Side-chain edits to an antibody Fv against a Sphingomonas DUF4102 protein

We began with an antibody Fv modelled against a DUF4102 domain-containing protein from Sphingomonas, its VH lying mostly across the target's strands and its VL against the neighbouring loops. Nothing here was measured: the structures and binding effects are all computational predictions.

The target: MALTALAIRNAKPRAKPHKLADAHSLYLLITPSGAKYWRLGYRFLDKQKTLALGVWPDVGLAEARDKRDAARKLIADSVDPLIETRRRKLCAQIDATIFQGCRRGMVS

The starting design: VH: QVKLQQSGAEFVKAGASVKLSCKTSGYTGVFYIHHWVKQSPGQGLEWIGEILIDMGLTNYNQKFKGKATLTVDKSSSTAYMHLNSLTSEDSAVYYCTSTDEDGMSWGQGTTVTVSS VL: DIELTQSPLSLPVSLGDQASISCTSSQSVLSSNGYNTLHWYLQKPGQSPKLLIYTVSNLDSGVPDRFSGSGSGTDFTLKISRVEAADLGIYFCSQSDVNNITFGGGTKLEIK

The predicted pose of the binder on its target:
């Protein structure tokens, strides 16, 4: 079932963590304290993995879905979105003129 | 069966800091959340905060912001709580817990005694 | 913050008695989805607290059915139909709301 912003706002924590599912393995993890974390479950090379996509409300439903869809494209191309996220983060921290290898298609 | 082993009792002077540990064994799930709970003399319970172990994300009781810092070492399956600037009001038993969708486990508690 | 007030503070019983413990919240704990975020814990002598009942009336795994929970909004009750020695200890109610978890002051269930 697809989430709505209203359902997310109204979700209350429980004694144990629980999930609110959206489509395509995107879910919101609700902790006992009421923190709400966007996560994407996925399989890569026969292993079950989880990608963090941000924290509600800093990351809203539409943005979480956009991040899910971007990650799903990487998975379809046999690229682990966890590794790709780390590569992009590293490249953003390094001066592009010093480290030309951070450009698209040059990382391996 | 998830088991939590907490570090031993701490006897420290006011103004000092302490780092408590909580080692997890027997966990088989995808994720789990550690909570830290303070039990003051007279048996009152206060939630300090939580940490999502696989990602290191934290949420704190506002009362304990600046007092407590929660961290995790995934390679040793150990959660830590650092308490700074200790006073006699920090003397308590501190529990860690581990929760996932299926269950909750509590450590045995660590007694912290702060002397003047 | 939501404050939880438990009564009585001490509840002396004989084994086999029914016991009733009250928890009152300063604000409603009812979510718009019909869930009350109120839970119960038992701390037996010399042990750490353990979850008994979550979301008012749901027994945690392994909790005997002589325990029950009820209530809504601000007023909640834990009942034990026939007290056994294993039920002695301190009972805490707890709630989760808006980046916090709070506990009641506790009710000590003890032998007369």
């Amino acid at each position: 079932m697809a989430l709505t912003a209203l359902a997310i706002r109204n979700a209350k924590p429980r004694a144990k963590p629980h999930k609110l599912a959206d489509a395509h393995s995107l879910y919101l993890l609700i902790t006992p304290s009421g923190a709400k974390y966007w996560r994407l479950g996925y399989r890569f090379l026969d292993k079950q993995k989880t990608l963090a996509l941000g924290v509600w409300p800093d990351v809203g439903l539409a943005e979480a879905r956009d991040k899910r869809d971007a990650a799903r494209k990487l998975i379809a191309d046999s690229v682990d979105p966890l590794i790709e996220t780390r590569r992009r983060k590293l490249c953003a921290q390094i001066d592009a003129t010093i480290f030309q290898g951070c450009r698209r298609g040059m990382v391996s | 069966q998830v088991k939590l082993q907490q570090s031993g009792a701490e006897f420290v002077k006011a103004g000092a800091s302490v780092k408590l540990s909580c080692k997890t064994s027997g966990y088989t799930g995808v994720f789990y959340i550690h909570h830290w709970v303070k039990q003051s003399p007279g048996q009152g319970l206060e939630w300090i905060g939580e940490i999502l172990i696989d990602m290191g994300l934290t949420n704190y009781n506002q009362k304990f912001k600046g007092k407590a810092t929660l961290t995790v070492d995934k390679s040793s399956s150990t959660a830590y709580m650092h308490l700074n600037s200790l006073t006699s009001e920090d003397s308590a038993v501190y529990y860690c817990t581990s929760t996932d969708e299926d269950g909750m486990s509590w450590g045995q508690g660590t007694t912290v005694t702060v002397s003047s | 913050d939501i404050e939880l007030t438990q009564s009585p503070l001490s509840l002396p019983v004989s084994l086999g008695d029914q016991a009733s413990i009250s928890c009152t919240s300063s604000q409603s704990v009812l979510s718009s989805n019909g869930y009350n975020t109120l839970h119960w814990y038992l701390q037996k002598p010399g042990q750490s607290p353990k979850l008994l009942i979550y979301t008012v009336s749901n027994l945690d795994s392994g909790v005997p059915d002589r325990f029950s929970g009820s209530g809504s909004g601000t007023d909640f009750t834990l009942k034990i139909s026939r007290v056994e020695a294993a039920d002695l200890g301190i009972y805490f109610c707890s709630q989760s709301d808006v980046n916090n978890i709070t506990f009641g002051g506790g009710t000590k269930l003890e032998i007369k």

Numbering is sequential along each chain and follows no antibody scheme. Binder residues carry VH or VL, and all others belong to the target.

Both chains gathered around the target's turn at Pro32 and Ser33. VH His35, VH Trp47 and VL Ile101 enclosed it, while VH Glu50, VH Asn59, VL Ser96 and VL Asn99 supplied hydrogen bonds. To one side, VL followed the loop from Lys12 to Lys16. To the other, VH covered Pro17, Leu29 and Tyr37. Salt bridges joined VH Asp54 to Arg39, VH Glu101 to Lys19 and VL Asp60 to Lys16. Each step edited the best design so far, which we will call the parent sequence.

Step 1. VL Thr37Leu, in CDR-L1, was predicted to weaken affinity greatly. The threonine had rested against Lys12, and with leucine the Fv could not be placed reliably on the target, leaving no new contacts to inspect. Leucine is larger and has no hydroxyl, so it may have been a poor fit beside this charged loop. We kept the threonine.

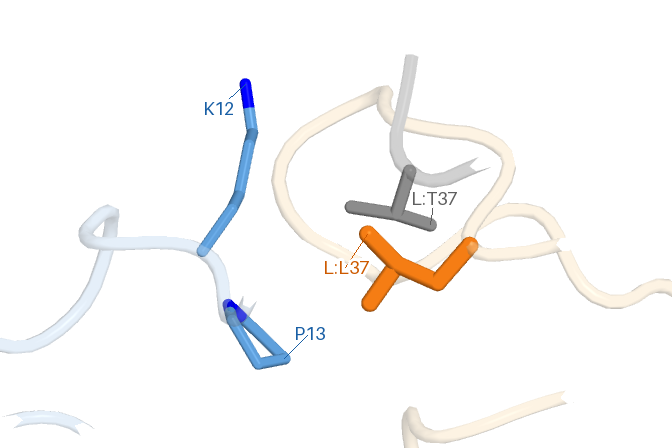
VL Thr37Leu beside Lys12 and Pro13, with the old side chain in gray, the new one in orange and the target's residues in blue. Here and below, any dashes link polar atoms that lie close in one sampled model; only those that persist from model to model count as bonds in the text.

Step 2. In silico, the affinity of the VL Ser96Pro variant declined relative to the parent sequence. This CDR-L3 serine had touched Pro13 and hydrogen-bonded to the backbone of Pro32. Proline preserved the first contact but lost the bond, and VH Leu52 also came away from Leu29. Proline cannot donate a hydrogen bond, which plausibly accounted for part of the cost. The edit was dropped.

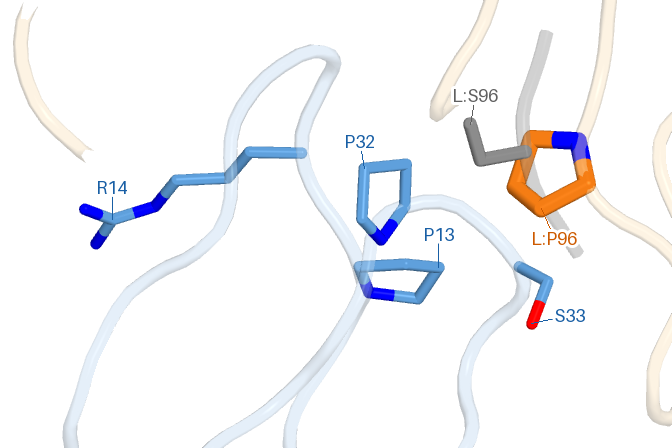
VL Ser96Pro among the target's Pro13, Arg14, Pro32 and Ser33.

Step 3. The model said that VL Ile101Val, also in CDR-L3, weakened the interface severely. Isoleucine had packed against Pro32 and Ser33, whereas the valine variant had no convincing binding arrangement. Valine is only one carbon smaller, which suggests that a close fit around this turn mattered. Isoleucine stayed.

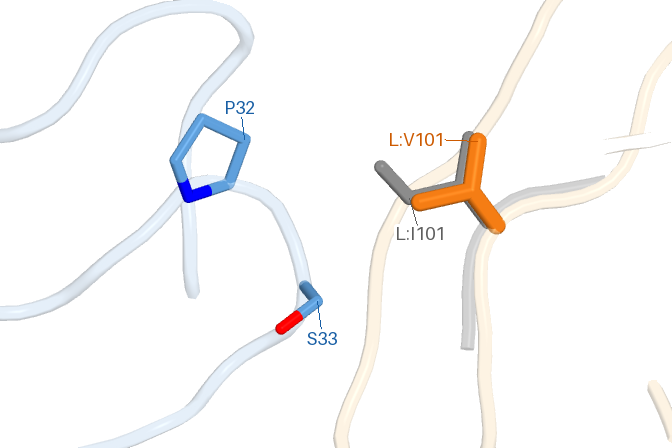
VL Ile101Val, overlaid on the parent's pose, next to Pro32 and Ser33.

Step 4. With VL Ser96Lys in place, predicted binding fell steeply. The serine had fitted against Pro13 while bonding to the Pro32 backbone, but the lysine variant's position was too uncertain to read. A long, positive side chain was probably hard to accommodate there, especially near a loop already carrying Arg14 and Lys16. The parent sequence stood.

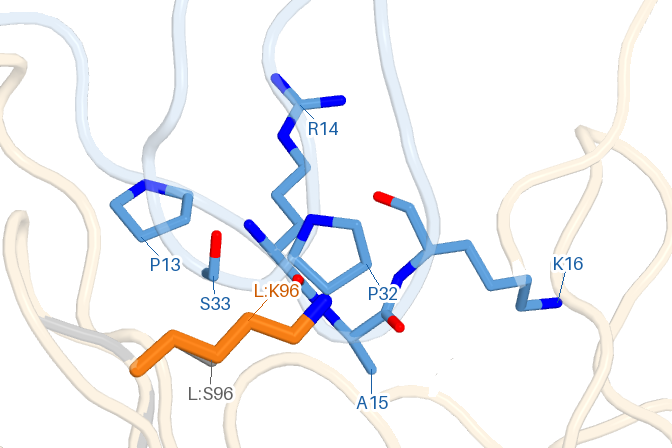
VL Ser96Lys, overlaid on the parent's pose, with Pro13 through Lys16, Pro32 and Ser33.

Step 5. VH Met55Ile together with VL Thr37Trp was computed to be highly unfavorable. The CDR-H2 methionine had lain against Arg39 and Ala52, and the threonine against Lys12, but the variant gave no dependable complex. Either the branching of isoleucine or the bulk of tryptophan could have interfered, and this step alone could not separate them. Neither was retained.

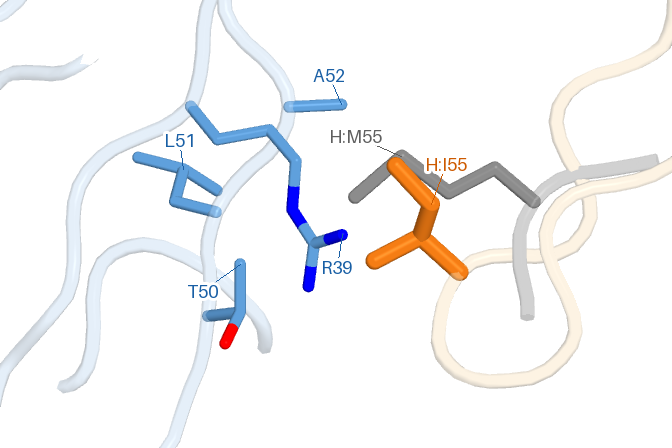
VH Met55Ile near the target's Arg39, Thr50, Leu51 and Ala52.

Step 6. When VL His39Leu was introduced into the parent sequence, modelled binding declined sharply. The CDR-L1 histidine had contacted Arg14 and Ala15 and hydrogen-bonded to the Ala15 backbone. With leucine, no clear placement emerged. Leucine offers neither a flat ring nor polar atoms, and either may have been missed along this loop. We kept histidine.

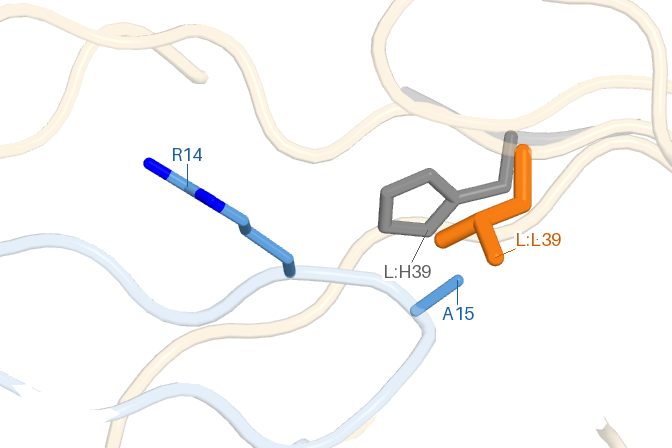
VL His39Leu, overlaid on the parent's pose, beside Arg14 and Ala15.

Step 7. For VH Phe31Ile, in CDR-H1, the prediction was much weaker affinity. The phenylalanine had spanned Pro17, Lys19 and Leu29, and without it the Fv had no well-defined seat. Isoleucine is hydrophobic too, so the likely lesson was about shape: a broad ring can cover a surface that a short, branched chain cannot. The edit was set aside.

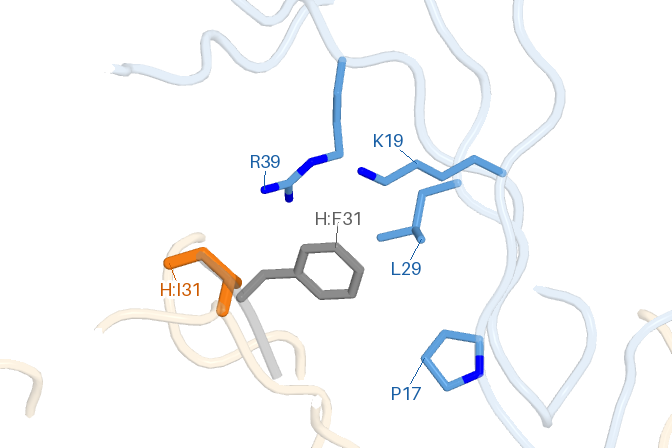
VH Phe31Ile, overlaid on the parent's pose, with Pro17, Lys19, Leu29 and Arg39.

Step 8. The computed affinity of the VL Ser96Ala variant dropped below that of the parent sequence. Alanine still met Pro13 but made no bond to the Pro32 backbone. Because this edit removed only the hydroxyl, it was the cleanest evidence that the bond mattered. Proline and lysine lacked that group too, and the larger penalty for lysine perhaps reflected its size and charge. Serine remained.

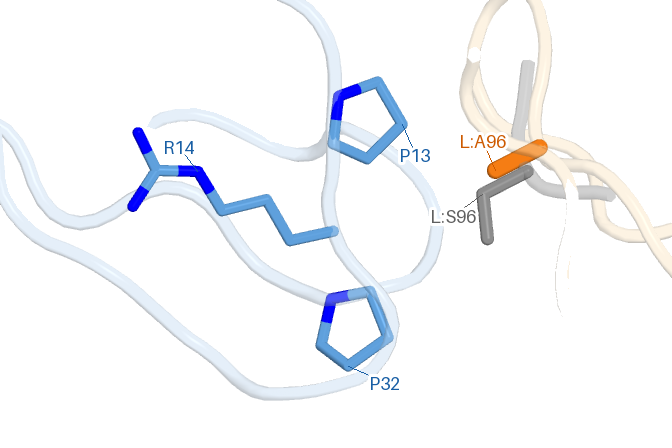
VL Ser96Ala next to the target's Pro13, Arg14 and Pro32.

Step 9. According to the model, VL Thr37Trp on its own greatly weakened the interface. Where threonine had sat against Lys12, tryptophan, like leucine, yielded no trustworthy arrangement, so this site seemed intolerant of larger hydrophobic groups. Tryptophan alone was therefore enough for a loss like that in step 5, leaving the effect of VH Met55Ile unknown. The parent sequence was unchanged.

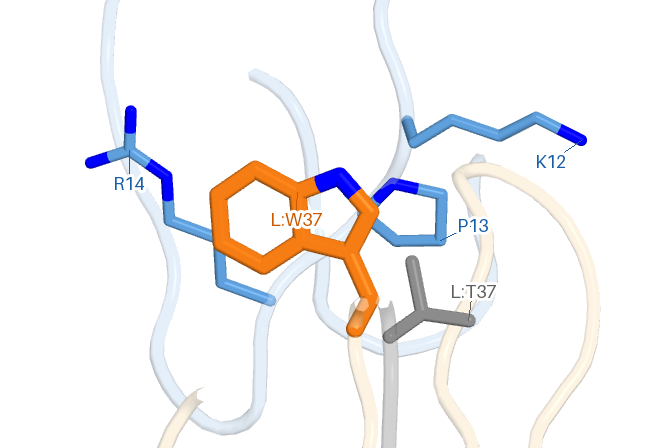
VL Thr37Trp, overlaid on the parent's pose, alongside Lys12, Pro13 and Arg14.

Step 10. With VH Thr58Ser and VL Asp97Ala in place, expected binding fell a long way. The threonine had only grazed Tyr37, and the aspartate Pro13, yet the variant could not be positioned with any certainty. Such faint contacts did not explain the loss, and we could not assign it to either edit. Both were discarded.

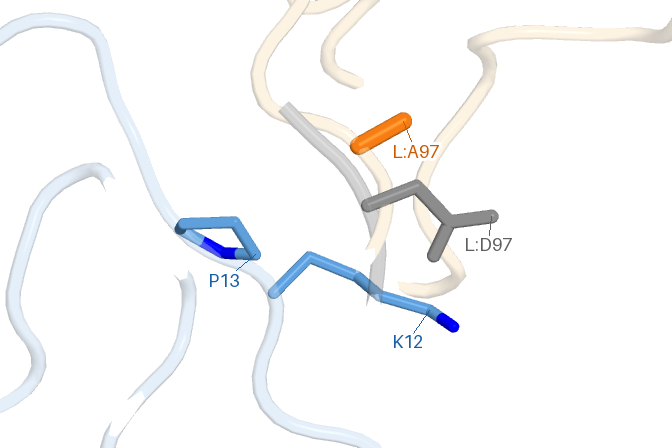
VL Asp97Ala near the target's Lys12 and Pro13.

Step 11. VH Met55His was predicted to be favorable for binding. Methionine had leaned on Arg39 and Ala52, while histidine kept Ala52 and formed a hydrogen bond to the backbone of Thr50. Elsewhere, VH Phe31 lost touch with Lys19, VH Leu52 with Leu29 and VL Thr37 with Lys12. A polar ring able to bond to the strand's backbone apparently outweighed those losses. This variant became the parent sequence.

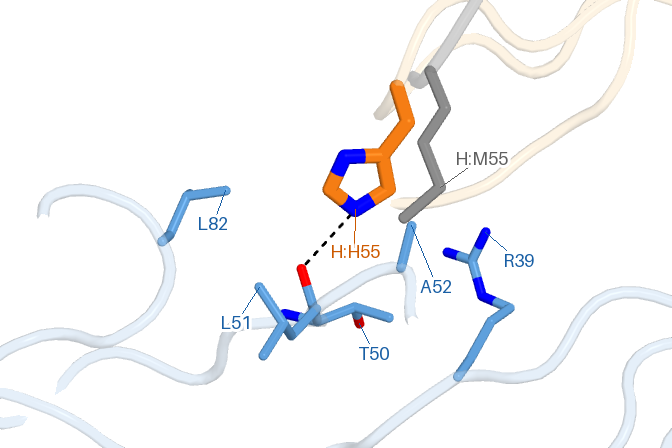
VH Met55His with the target's Arg39, Thr50, Leu51, Ala52 and Leu82.

Step 12. When VL Ser32Gln and VL Asp97Asn were introduced, predicted binding declined heavily. In the parent, the serine had just brushed Asn10, and the aspartate Ser33 and Gly34. The variant offered no reliable structure to compare. Steps 10 and 12 both removed the negative charge of VL Asp97, which might matter near a basic target surface, but each included another edit. Neither of these was carried forward.

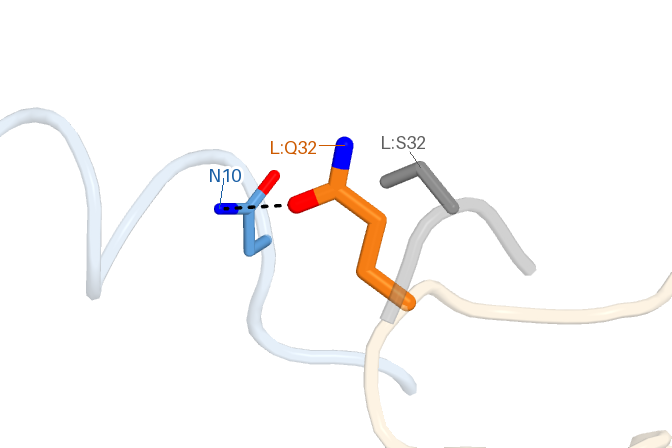
VL Ser32Gln beside the target's Asn10.

Step 13. VH Leu57Glu, in CDR-H2, was predicted to improve affinity greatly. Leucine had packed against Tyr37, and glutamate kept that contact while adding a salt bridge to Arg39. Its neighbours gained as well: VH Asp54 and VH His55 each made a new hydrogen bond to Thr50, and the histidine settled against Arg39, although VH Phe31 lost contact with that arginine. Glutamate probably suited the site because its carbon stem could lie on the tyrosine while its charged tip reached the arginine. It joined the parent sequence.

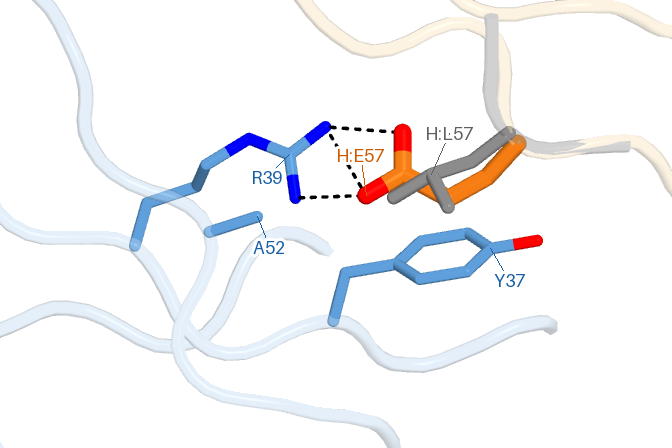
VH Leu57Glu with the target's Tyr37, Arg39 and Ala52.

Step 14. In silico, the variant carrying VH Asn59Tyr and VH Asp102Trp had far lower affinity than the parent sequence. The asparagine's hydrogen bond to Ser33 gave way to tyrosine packing against Ala35. In CDR-H3, the tryptophan only skimmed Lys16, as the aspartate had. Losing a bond to the turn, or a negative charge near lysine, could have been responsible, but the edits were not tested separately. We kept neither.

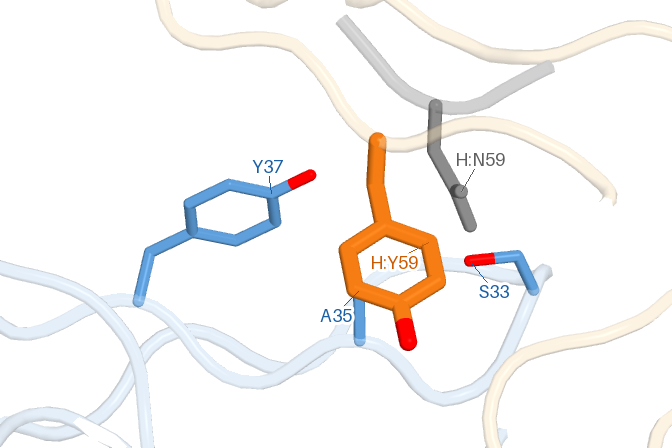
VH Asn59Tyr near the target's Ser33, Ala35 and Tyr37.

Step 15. The model said that VH Thr99Ser with VH Gly103Asp, both in CDR-H3, strengthened the interface. Threonine had pressed against Lys16 and Pro17, which serine scarcely reached, and the aspartate, like the glycine, made only glancing contact with Lys16. The new contacts appeared nearby. The backbone of VH Asp102 hydrogen-bonded to Lys16, VH Met104 packed against that lysine, and VH Glu101 exchanged its salt bridge with Lys19 for a bond to the Lys19 backbone. The loop may have resettled, though neither edit could be credited alone. Both were carried forward.

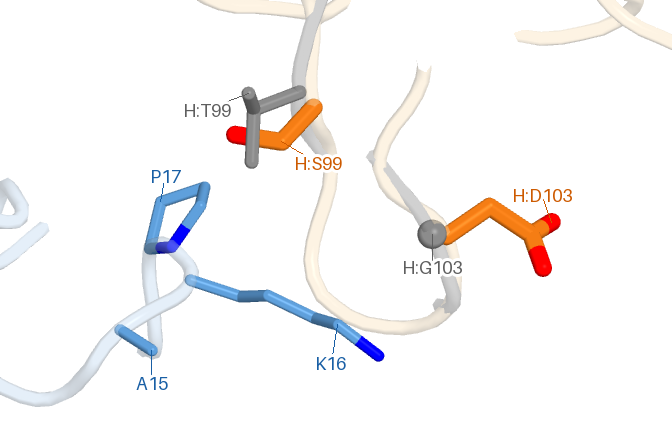
VH Thr99Ser and VH Gly103Asp beside Ala15, Lys16 and Pro17.

The best design thus carried VH Met55His, VH Leu57Glu, VH Thr99Ser and VH Gly103Asp, with VL unchanged. Its interface was confidently modelled, and its predicted binding was far better than that of the starting design.

Its sequence: VH: QVKLQQSGAEFVKAGASVKLSCKTSGYTGVFYIHHWVKQSPGQGLEWIGEILIDHGETNYNQKFKGKATLTVDKSSSTAYMHLNSLTSEDSAVYYCTSSDEDDMSWGQGTTVTVSS VL: DIELTQSPLSLPVSLGDQASISCTSSQSVLSSNGYNTLHWYLQKPGQSPKLLIYTVSNLDSGVPDRFSGSGSGTDFTLKISRVEAADLGIYFCSQSDVNNITFGGGTKLEIK

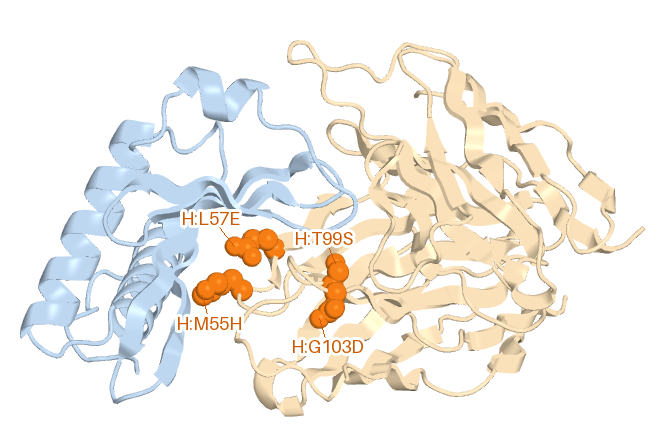
The whole final complex, with the target in pale blue, the binder in pale orange and the side chains that differ from the start as orange spheres.

So what did this target want from a binder? Around Pro32 and Ser33, the predictions favored a close fit with hydrogen bonds: a small hydroxyl at VL Ser96, the full bulk of VL Ile101 and, less certainly, the amide of VH Asn59. VH Glu50 also bonded there, though it was never varied. The predictions likewise favored an aromatic ring at VH Phe31 over Pro17 and Leu29, and compact VL Thr37 and polar VL His39 along the loop from Lys12 to Ala15.

The predicted gains came from matching polar and basic patches. Around Arg39 and Thr50, that meant a hydrogen-bonding ring at VH His55 and an acid at VH Glu57, alongside VH Asp54. Near Lys16, it meant VH Ser99 and VH Asp103 taken together. The predictions argued against large hydrophobic groups at VL position 37, a long positive chain at VL position 96, and giving up packing or hydrogen bonds at the turn. More tentatively, they argued against removing acids such as VL Asp97, even where these hardly met the target.